# Tuning a nanobody against a colicin immunity protein

Target, colicin immunity protein: MADYNSFVLEAIKIIFADNNKEFIKEICEPLINILCIEEYYSATGIYNYDDADEQTELLKNALRDYKMAH

Starting binder, a 124-residue nanobody: DVQLVESGGGLVQPGGSLRLSCAASGFTFGILVMGWFRQAPGKEREFIGAIIVSGGRTYYAVSEKGRFTISRDNSKNTLYLQMNSLRPEDTAVYYCAAFKVWLDGGEFGTKTYWGQGTLVTVSS

Co-folded model of the target and the binder:
């Protein structure tokens, strides 16, 4: 299975390549939340596994929806 | 409202090294991600890697891992690309990009900014 970093990398490529704002919003929200979880971990040493799993699943779904529409 | 200016391109011999710079100016608040791309003649623009502005985490295209390093100087709003072990296949125009995000009434706004590019030629 693709790891967490591969989904973030794919999302970054899409946000720079695509002008379709509806799909960019769907990808941007879970991406931003994932980055905030990583920042919180970096600052505090506390990693919220449940939130990270949830946002990763949302990102995976958004990427799948993007691929199906394109 | 954001301007990106790349510099540091030029002619370099195979095996050499080069450091590109991208200076960001204007209203840079809200830039979430900055990245490097390149485009060789007749090819599609290729993603090299990106840095997350907050915290500085980096992501690289698999093909570029190990030779290229992205870093950022927060005090100067400057993004860098260090390129080592250069090959003729690295010849391209190199572009800096920034992705800006803001909230407007509870909805995300986004905008992507591109520099004009800097030419890197790797040749004997």
């Amino acid at each position: 299975m693709a790891d967490y970093n591969s989904f973030v990398l794919e999302a970054i490529k899409i946000i720079f390549a695509d002008n379709n704002k509806e799909f960019i919003k769907e990808i941007c929200e879970p991406l931003i939340n994932i980055l905030c979880i990583e920042e919180y971990y970096s600052a505090t040493g506390i990693y919220n596994y449940d939130d990270a799993d949830e946002q990763t699943e949302l990102l995976k779904n958004a990427l799948r929806d993007y691929k199906m529409a394109h | 409202d954001v301007q990106l200016v790349e510099s540091g391109g030029g002619l370099v011999q195979p095996g050499g090294s080069l450091r590109l710079s991208c200076a960001a100016s204007g209203f840079t608040f809200g830039i979430l991600v900055m990245g490097w791309f390149r485009q060789a003649p007749g090819k599609e623009r290729e993603f090299i890697g990106a840095i997350i502005v907050s915290g500085g985490r980096t992501y690289y295209a698999v093909s570029e891992k190990g030779r290229f390093t992205i870093s950022r100087d927060n005090s100067k709003n400057t993004l860098y690309l260090q390129m080592n072990s250069l090959r003729p296949e690295d010849t391209a125009v190199y572009y800096c990009a920034a992705f800006k995000v803001w909230l407007d009434g509870g909805e995300f706004g986004t905008k992507t900014y591109w520099g004009q590019g800097t030419l890197v030629t790797v040749s004997s």

The site is helical. On the target, V8, L9, I12, I15, F16, I24, C28, L31, I32 and L35 form a nonpolar surface, with K21 and K25 along one edge and N5, E38 and E39 along another. Numbering is sequential along each chain and follows no antibody scheme.

Every structure and binding outcome here is a computed prediction, with nothing measured. Each design mutates the parent sequence, meaning the best one so far, and is compared with it.

## CDR2 and the edges of the site

Design 1 combines R57M and V101Q. In the parent sequence, CDR2 residue R57 hydrogen bonds to target N5 and forms a salt bridge with E38, while V101 in CDR3 rests against target I32. Predicted binding is about unchanged, and neither mutation is kept. M57 only grazes target E38, and Q101 only grazes I32. Binder A50 gains contact with target I12, but the contacts do not clearly explain why the losses cost so little.

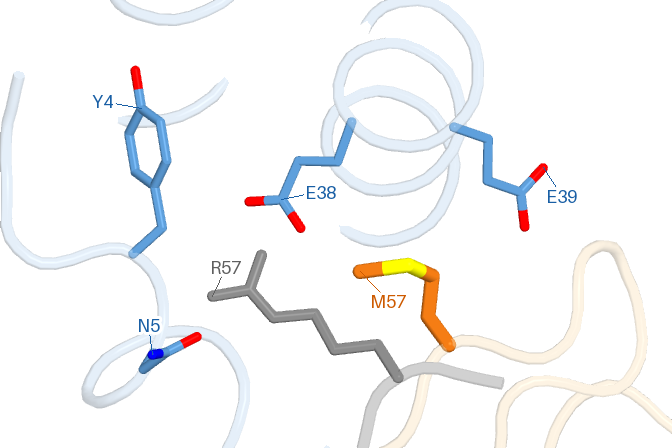
R57M beside target Y4, N5, E38 and E39, with the old side chain gray, the new one orange and target residues blue. Here and below, any dashes link polar atoms that lie close in one sampled model; only those that persist from model to model count as bonds in the text.

Design 2 carries Y59H and T112M. Y59 in CDR2 lies across target N5, V8, L9 and I12, and T112 in CDR3 touches target F16. The pair is predicted to weaken binding and is dropped. The complex cannot be modelled reliably, so there are no new contacts to read. A smaller, more polar ring at 59 or crowding at 112 could be responsible.

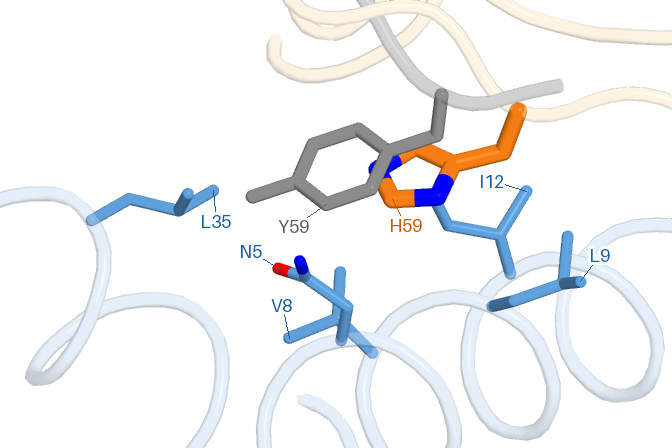
Y59H with target N5, V8, L9, I12 and L35.

Design 3 introduces G30R in CDR1 and E107D in CDR3. G30 has no consistent contact with the target, and E107 forms a salt bridge with target K25. The modelled interaction gets stronger, and this becomes the parent sequence. R30 also finds no lasting partner, and the shorter D107 keeps its negative charge but scarcely reaches target K25. These contacts leave the gain unexplained.

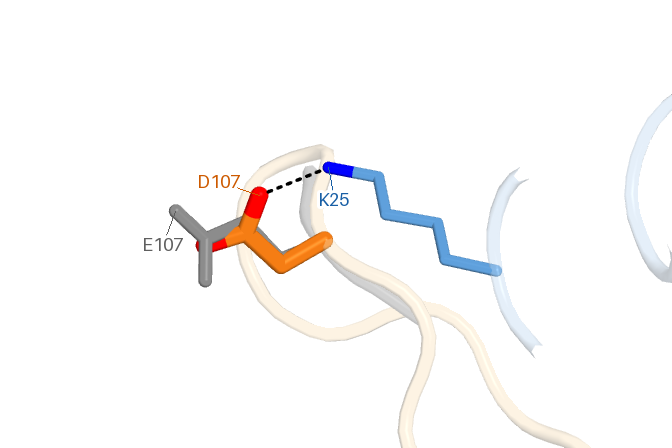
E107D next to target K25.

## CDR2 and CDR3 across the helical face

Design 4 pairs G55H with F99M. G55 in CDR2 just brushes target E39, and F99 in CDR3 sits among target I15, F16 and C28. Together they are predicted to diminish binding, so the parent sequence stands. H55 hydrogen bonds to the backbone of target L35 and meets E38, while binder R57 loses its hydrogen bond to target N5. M99 keeps target I15 and F16 but loses C28. A flexible methionine may fill this space less well than a ring, though H55 could share the blame.

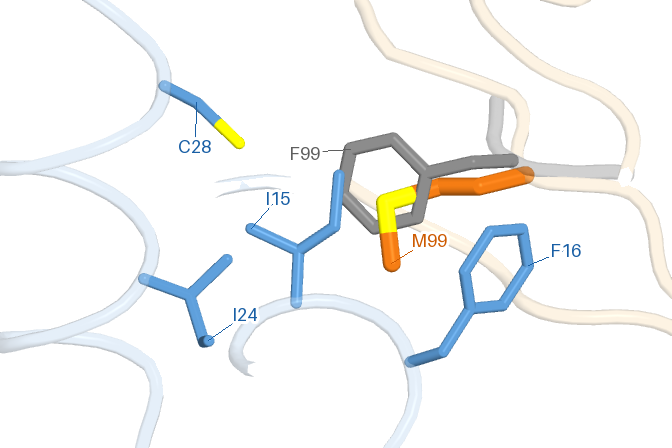
F99M among target I15, F16, I24 and C28.

Design 5 makes G55T and T110F. G55 has only its faint contact with target E39, and T110 in CDR3 touches target I24. The combination is predicted to boost binding, and both mutations carry forward. T55 now rests against target E39, and F110 spreads over target N19, K21 and I24. Binder F99 also reaches target I24, and binder F108 meets target K21, with a backbone hydrogen bond. Both larger side chains plausibly bury more surface, and their contributions cannot be separated.

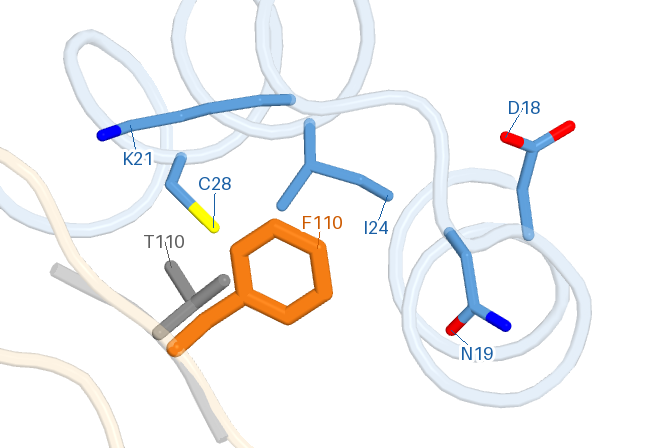
T110F with target D18, N19, K21, I24 and C28.

Design 6 changes neighbouring CDR3 residues with A98I and F99I. A98 lightly touches target F16, while F99 contacts I15, F16, I24 and C28. The modelled interaction gets much weaker, and the design is discarded. I98 adds no real contact, and I99 holds only target I15 and F16. Binder F47 and A50 both lose target I12. Isoleucine branches close to the backbone and lacks the reach of phenylalanine, so the pair may both underfill the site and shift how the binder sits.

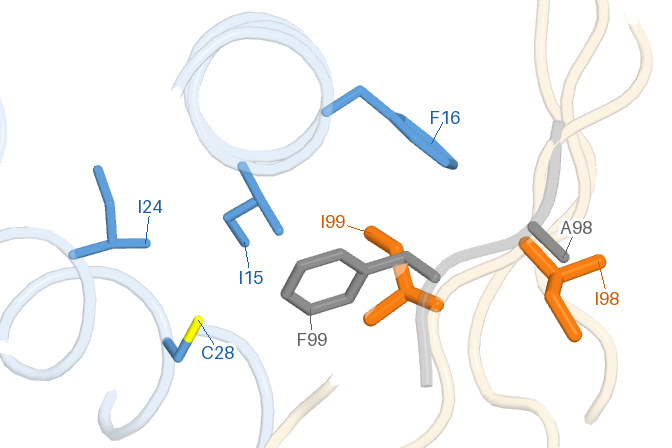
F99I and A98I with target I15, F16, I24 and C28.

Design 7 is I52W alone, at a CDR2 position that leans on target L35. Predicted binding stays about level, and I52 remains. The tryptophan reaches target L31 as well as L35, and binder S54 gains a hydrogen bond to target E39. However, binder L32 loses target L35 and binder V101 loses target I32. The extra bulk seems to trade one set of contacts for another.

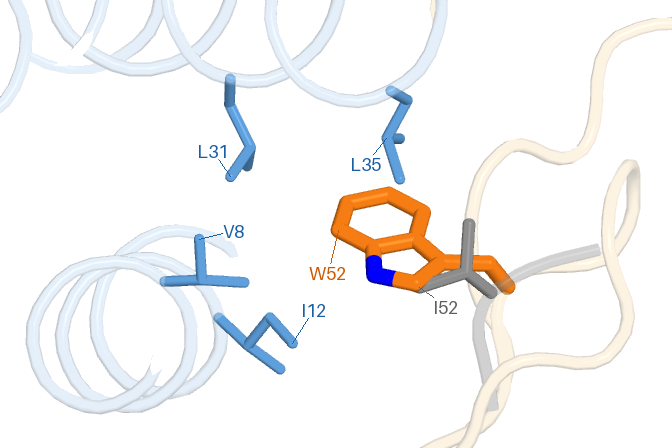
I52W with target V8, I12, L31 and L35.

## The surface from target F16 to C28

Design 8 combines V33A and F110V. V33 in CDR1 contacts target I12 and F16, and F110 covers target N19, K21 and I24. This is predicted to weaken binding sharply and is not kept. A33 retains only target F16, and V110 only target I24. Shrinking both side chains probably leaves nonpolar surface uncovered, though the cost of each is unknown.

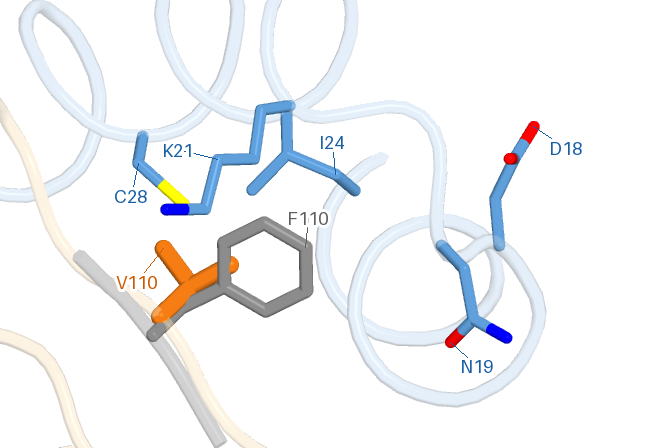
F110V with target D18, N19, K21, I24 and C28.

Design 9 makes F108L and F110L in CDR3. F108 lies along target K21, I24, K25 and C28, with a backbone hydrogen bond to K21, and F110 contacts target N19, K21 and I24. The modelled interaction holds roughly steady, leaving the parent sequence in place. L108 moves to target I32, while L110 covers target K21, I24 and C28. Leucine at 110 appears to take over part of the patch that F108 vacates, which suggests that neither position strictly needs a ring.

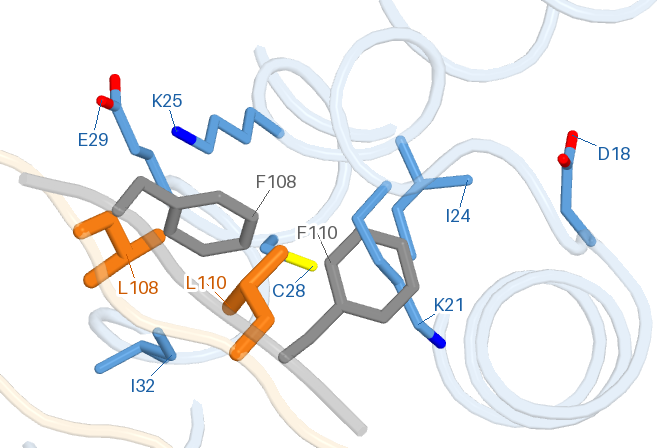
F108L and F110L with target D18, K21, I24, K25, C28, E29 and I32.

Design 10 is F99Y, which adds a hydroxyl to the ring sitting against target I15, F16, I24 and C28. The mutation is predicted to diminish binding and is dropped. Y99 keeps all of these except I24, and binder A50 loses target I12. A likely reason is that the hydroxyl needs room and a hydrogen bond partner, which these nonpolar surroundings supply poorly.

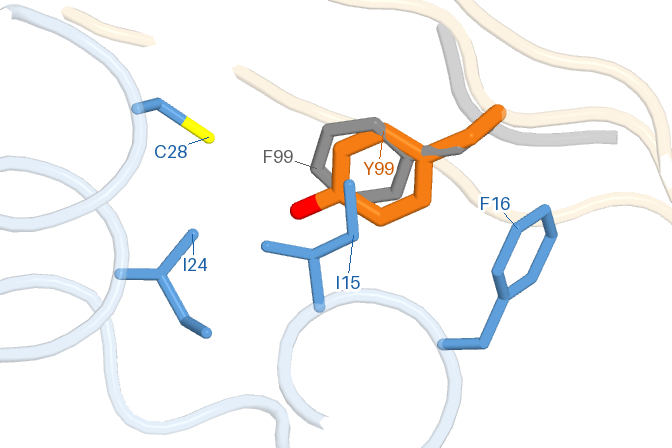
F99Y among target I15, F16, I24 and C28.

Design 11 carries Y59A and F110Y. In this parent sequence, Y59 touches target N5, V8 and I12, and F110 touches target N19, K21 and I24. Predicted binding falls steeply, and neither mutation is retained. A59 is left with a glancing contact to target L9. Y110 stays on target K21 and I24 and hydrogen bonds to the K21 backbone, while binder F108 loses its hold on that lysine. Removing the ring at 59 looks like the larger cost, but this design does not isolate it.

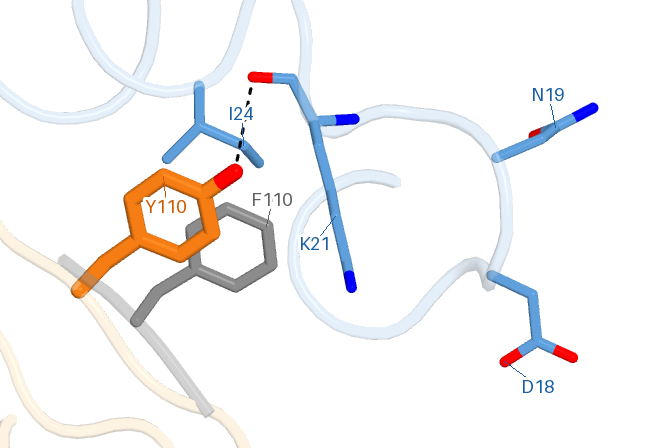
F110Y with target D18, N19, K21 and I24.

Design 12 is F110H alone, again replacing the ring over target N19, K21 and I24. It is predicted to make little difference to binding, so F110 stays. H110 touches the same target residues, although binder V101 loses target I32. This partly polar edge apparently accepts a more polar ring that covers similar ground.

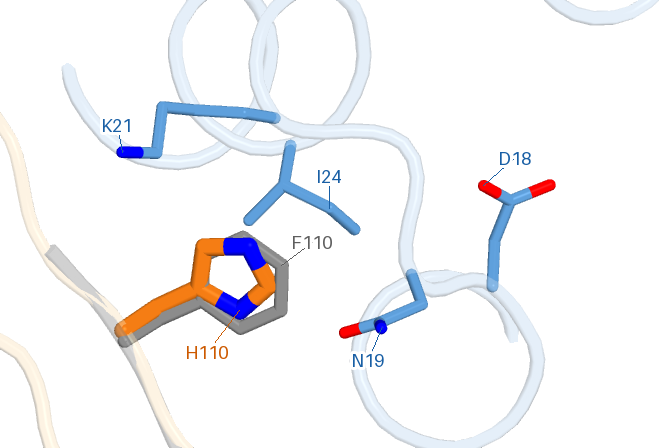
F110H with target D18, N19, K21 and I24.

Design 13 is F99D, at the position contacting target I15, F16, I24 and C28. The modelled interaction becomes far weaker, and the parent sequence is unchanged. D99 reaches only target I15 and F16, while binder V101 picks up target C28. Aspartate probably pays twice, by leaving space unfilled and by placing a charge among nonpolar side chains.

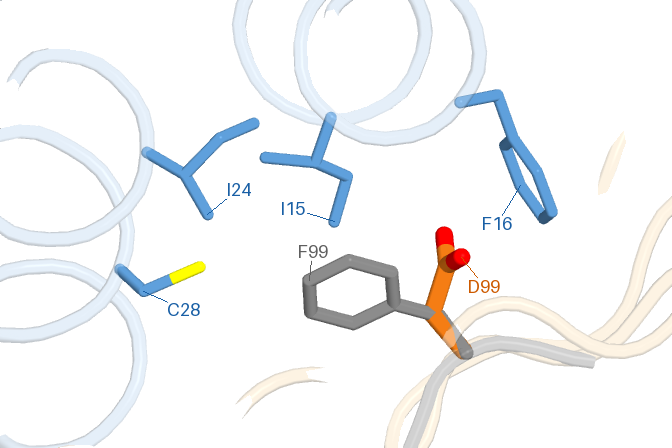
F99D among target I15, F16, I24 and C28.

## CDR1 and the C-terminal side of CDR3

Design 14 pairs R30S with T112V. R30 has no stable target partner, and T112 sits against target F16. The mutations are predicted to weaken binding and are set aside. S30 also lacks a partner, and V112 still meets target F16. Binder F108 loses its backbone hydrogen bond to target K21 and gains contact with E29 and I32. The mutated residues' own contacts do not explain the result, though losing the charge at 30 or the hydroxyl at 112 might act indirectly.

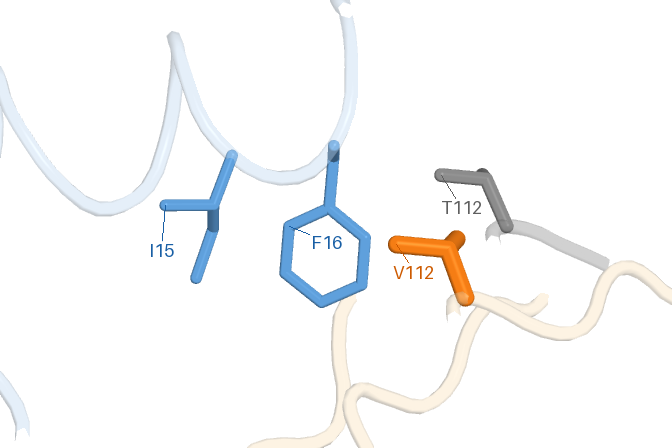
T112V beside target I15 and F16.

Design 15 is K111E, reversing the charge of a CDR3 residue with no lasting target contact. It is predicted to strengthen binding and joins the parent sequence. E111 forms a salt bridge with target K21, and binder D107 forms one with target K25. Binder F108 gives up target K21, F99 exchanges target I24 for I32, and T55 gains target E38. The gain probably comes from placing an acid, where there was a like charge, near the target's lysines.

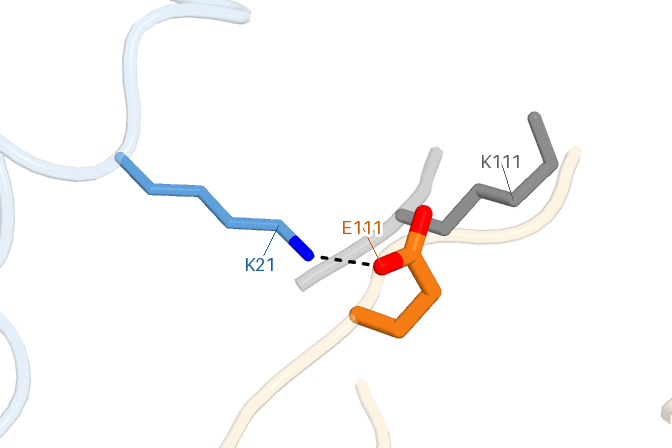
K111E next to target K21.

Design 16 makes V33I and L103D. V33 contacts target I12 and F16, whereas L103 in CDR3 has no regular contact with the target. The pair is predicted to boost binding, and both are kept. I33 holds target I12 and F16 and extends to L35, and binder F108 gains a backbone hydrogen bond to target K25. D103 finds no steady partner. The extra carbon at 33 plausibly fills nonpolar space, though D103 may contribute through charge or loop shape.

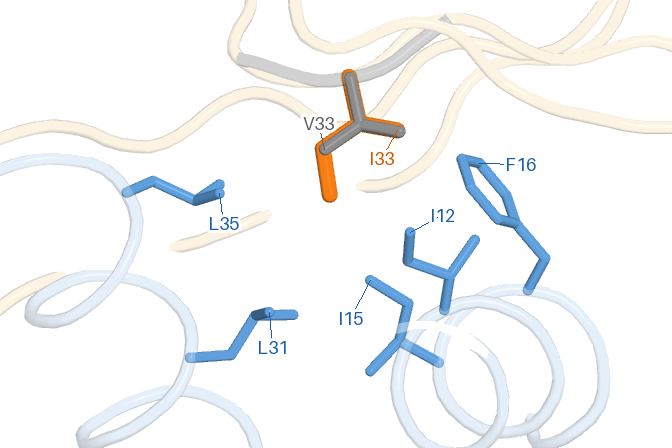
V33I with target I12, I15, F16, L31 and L35.

## The whole interface

Design 16 is the best overall and is predicted to bind far more strongly than the starting nanobody. It carries G30R, V33I, G55T, L103D, E107D, T110F and K111E.

Final sequence: DVQLVESGGGLVQPGGSLRLSCAASGFTFRILIMGWFRQAPGKEREFIGAIIVSTGRTYYAVSEKGRFTISRDNSKNTLYLQMNSLRPEDTAVYYCAAFKVWDDGGDFGFETYWGQGTLVTVSS

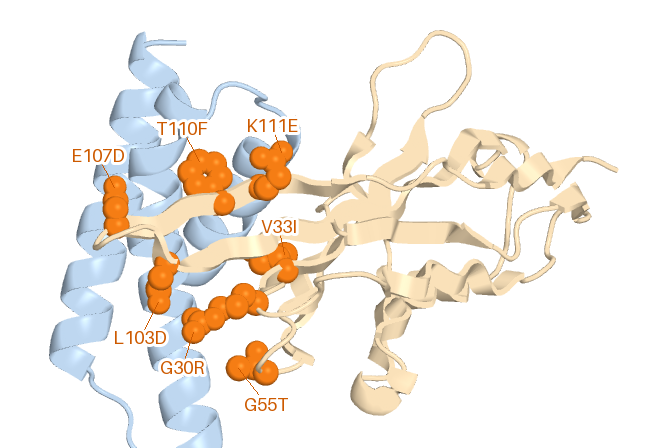
The final complex, with the target pale blue, the binder pale orange and side chains that differ from the start as orange spheres.

The predictions favor a binder that covers the nonpolar surface around target I12, I15, F16 and C28 with closely fitting side chains. The clearest preference is phenylalanine at binder position 99, where tyrosine and aspartate each lower predicted binding on their own, and designs with methionine or isoleucine also fall behind. Binder I33 and Y59 extend this coverage, although their evidence comes from paired mutations, and framework residues F37, F47 and W114 complete it.

At the edge formed by target K21 and K25, the predictions favor acidic partners, most clearly binder E111, and a sizeable side chain at binder position 110. Phenylalanine serves there, as does histidine, or leucine alongside L108. Extra bulk at binder position 52 brings no predicted benefit. The changes to avoid are polarity or charge at binder position 99, a positive charge at 111, and small side chains at 33, 59 and 110 that leave the target's surface uncovered.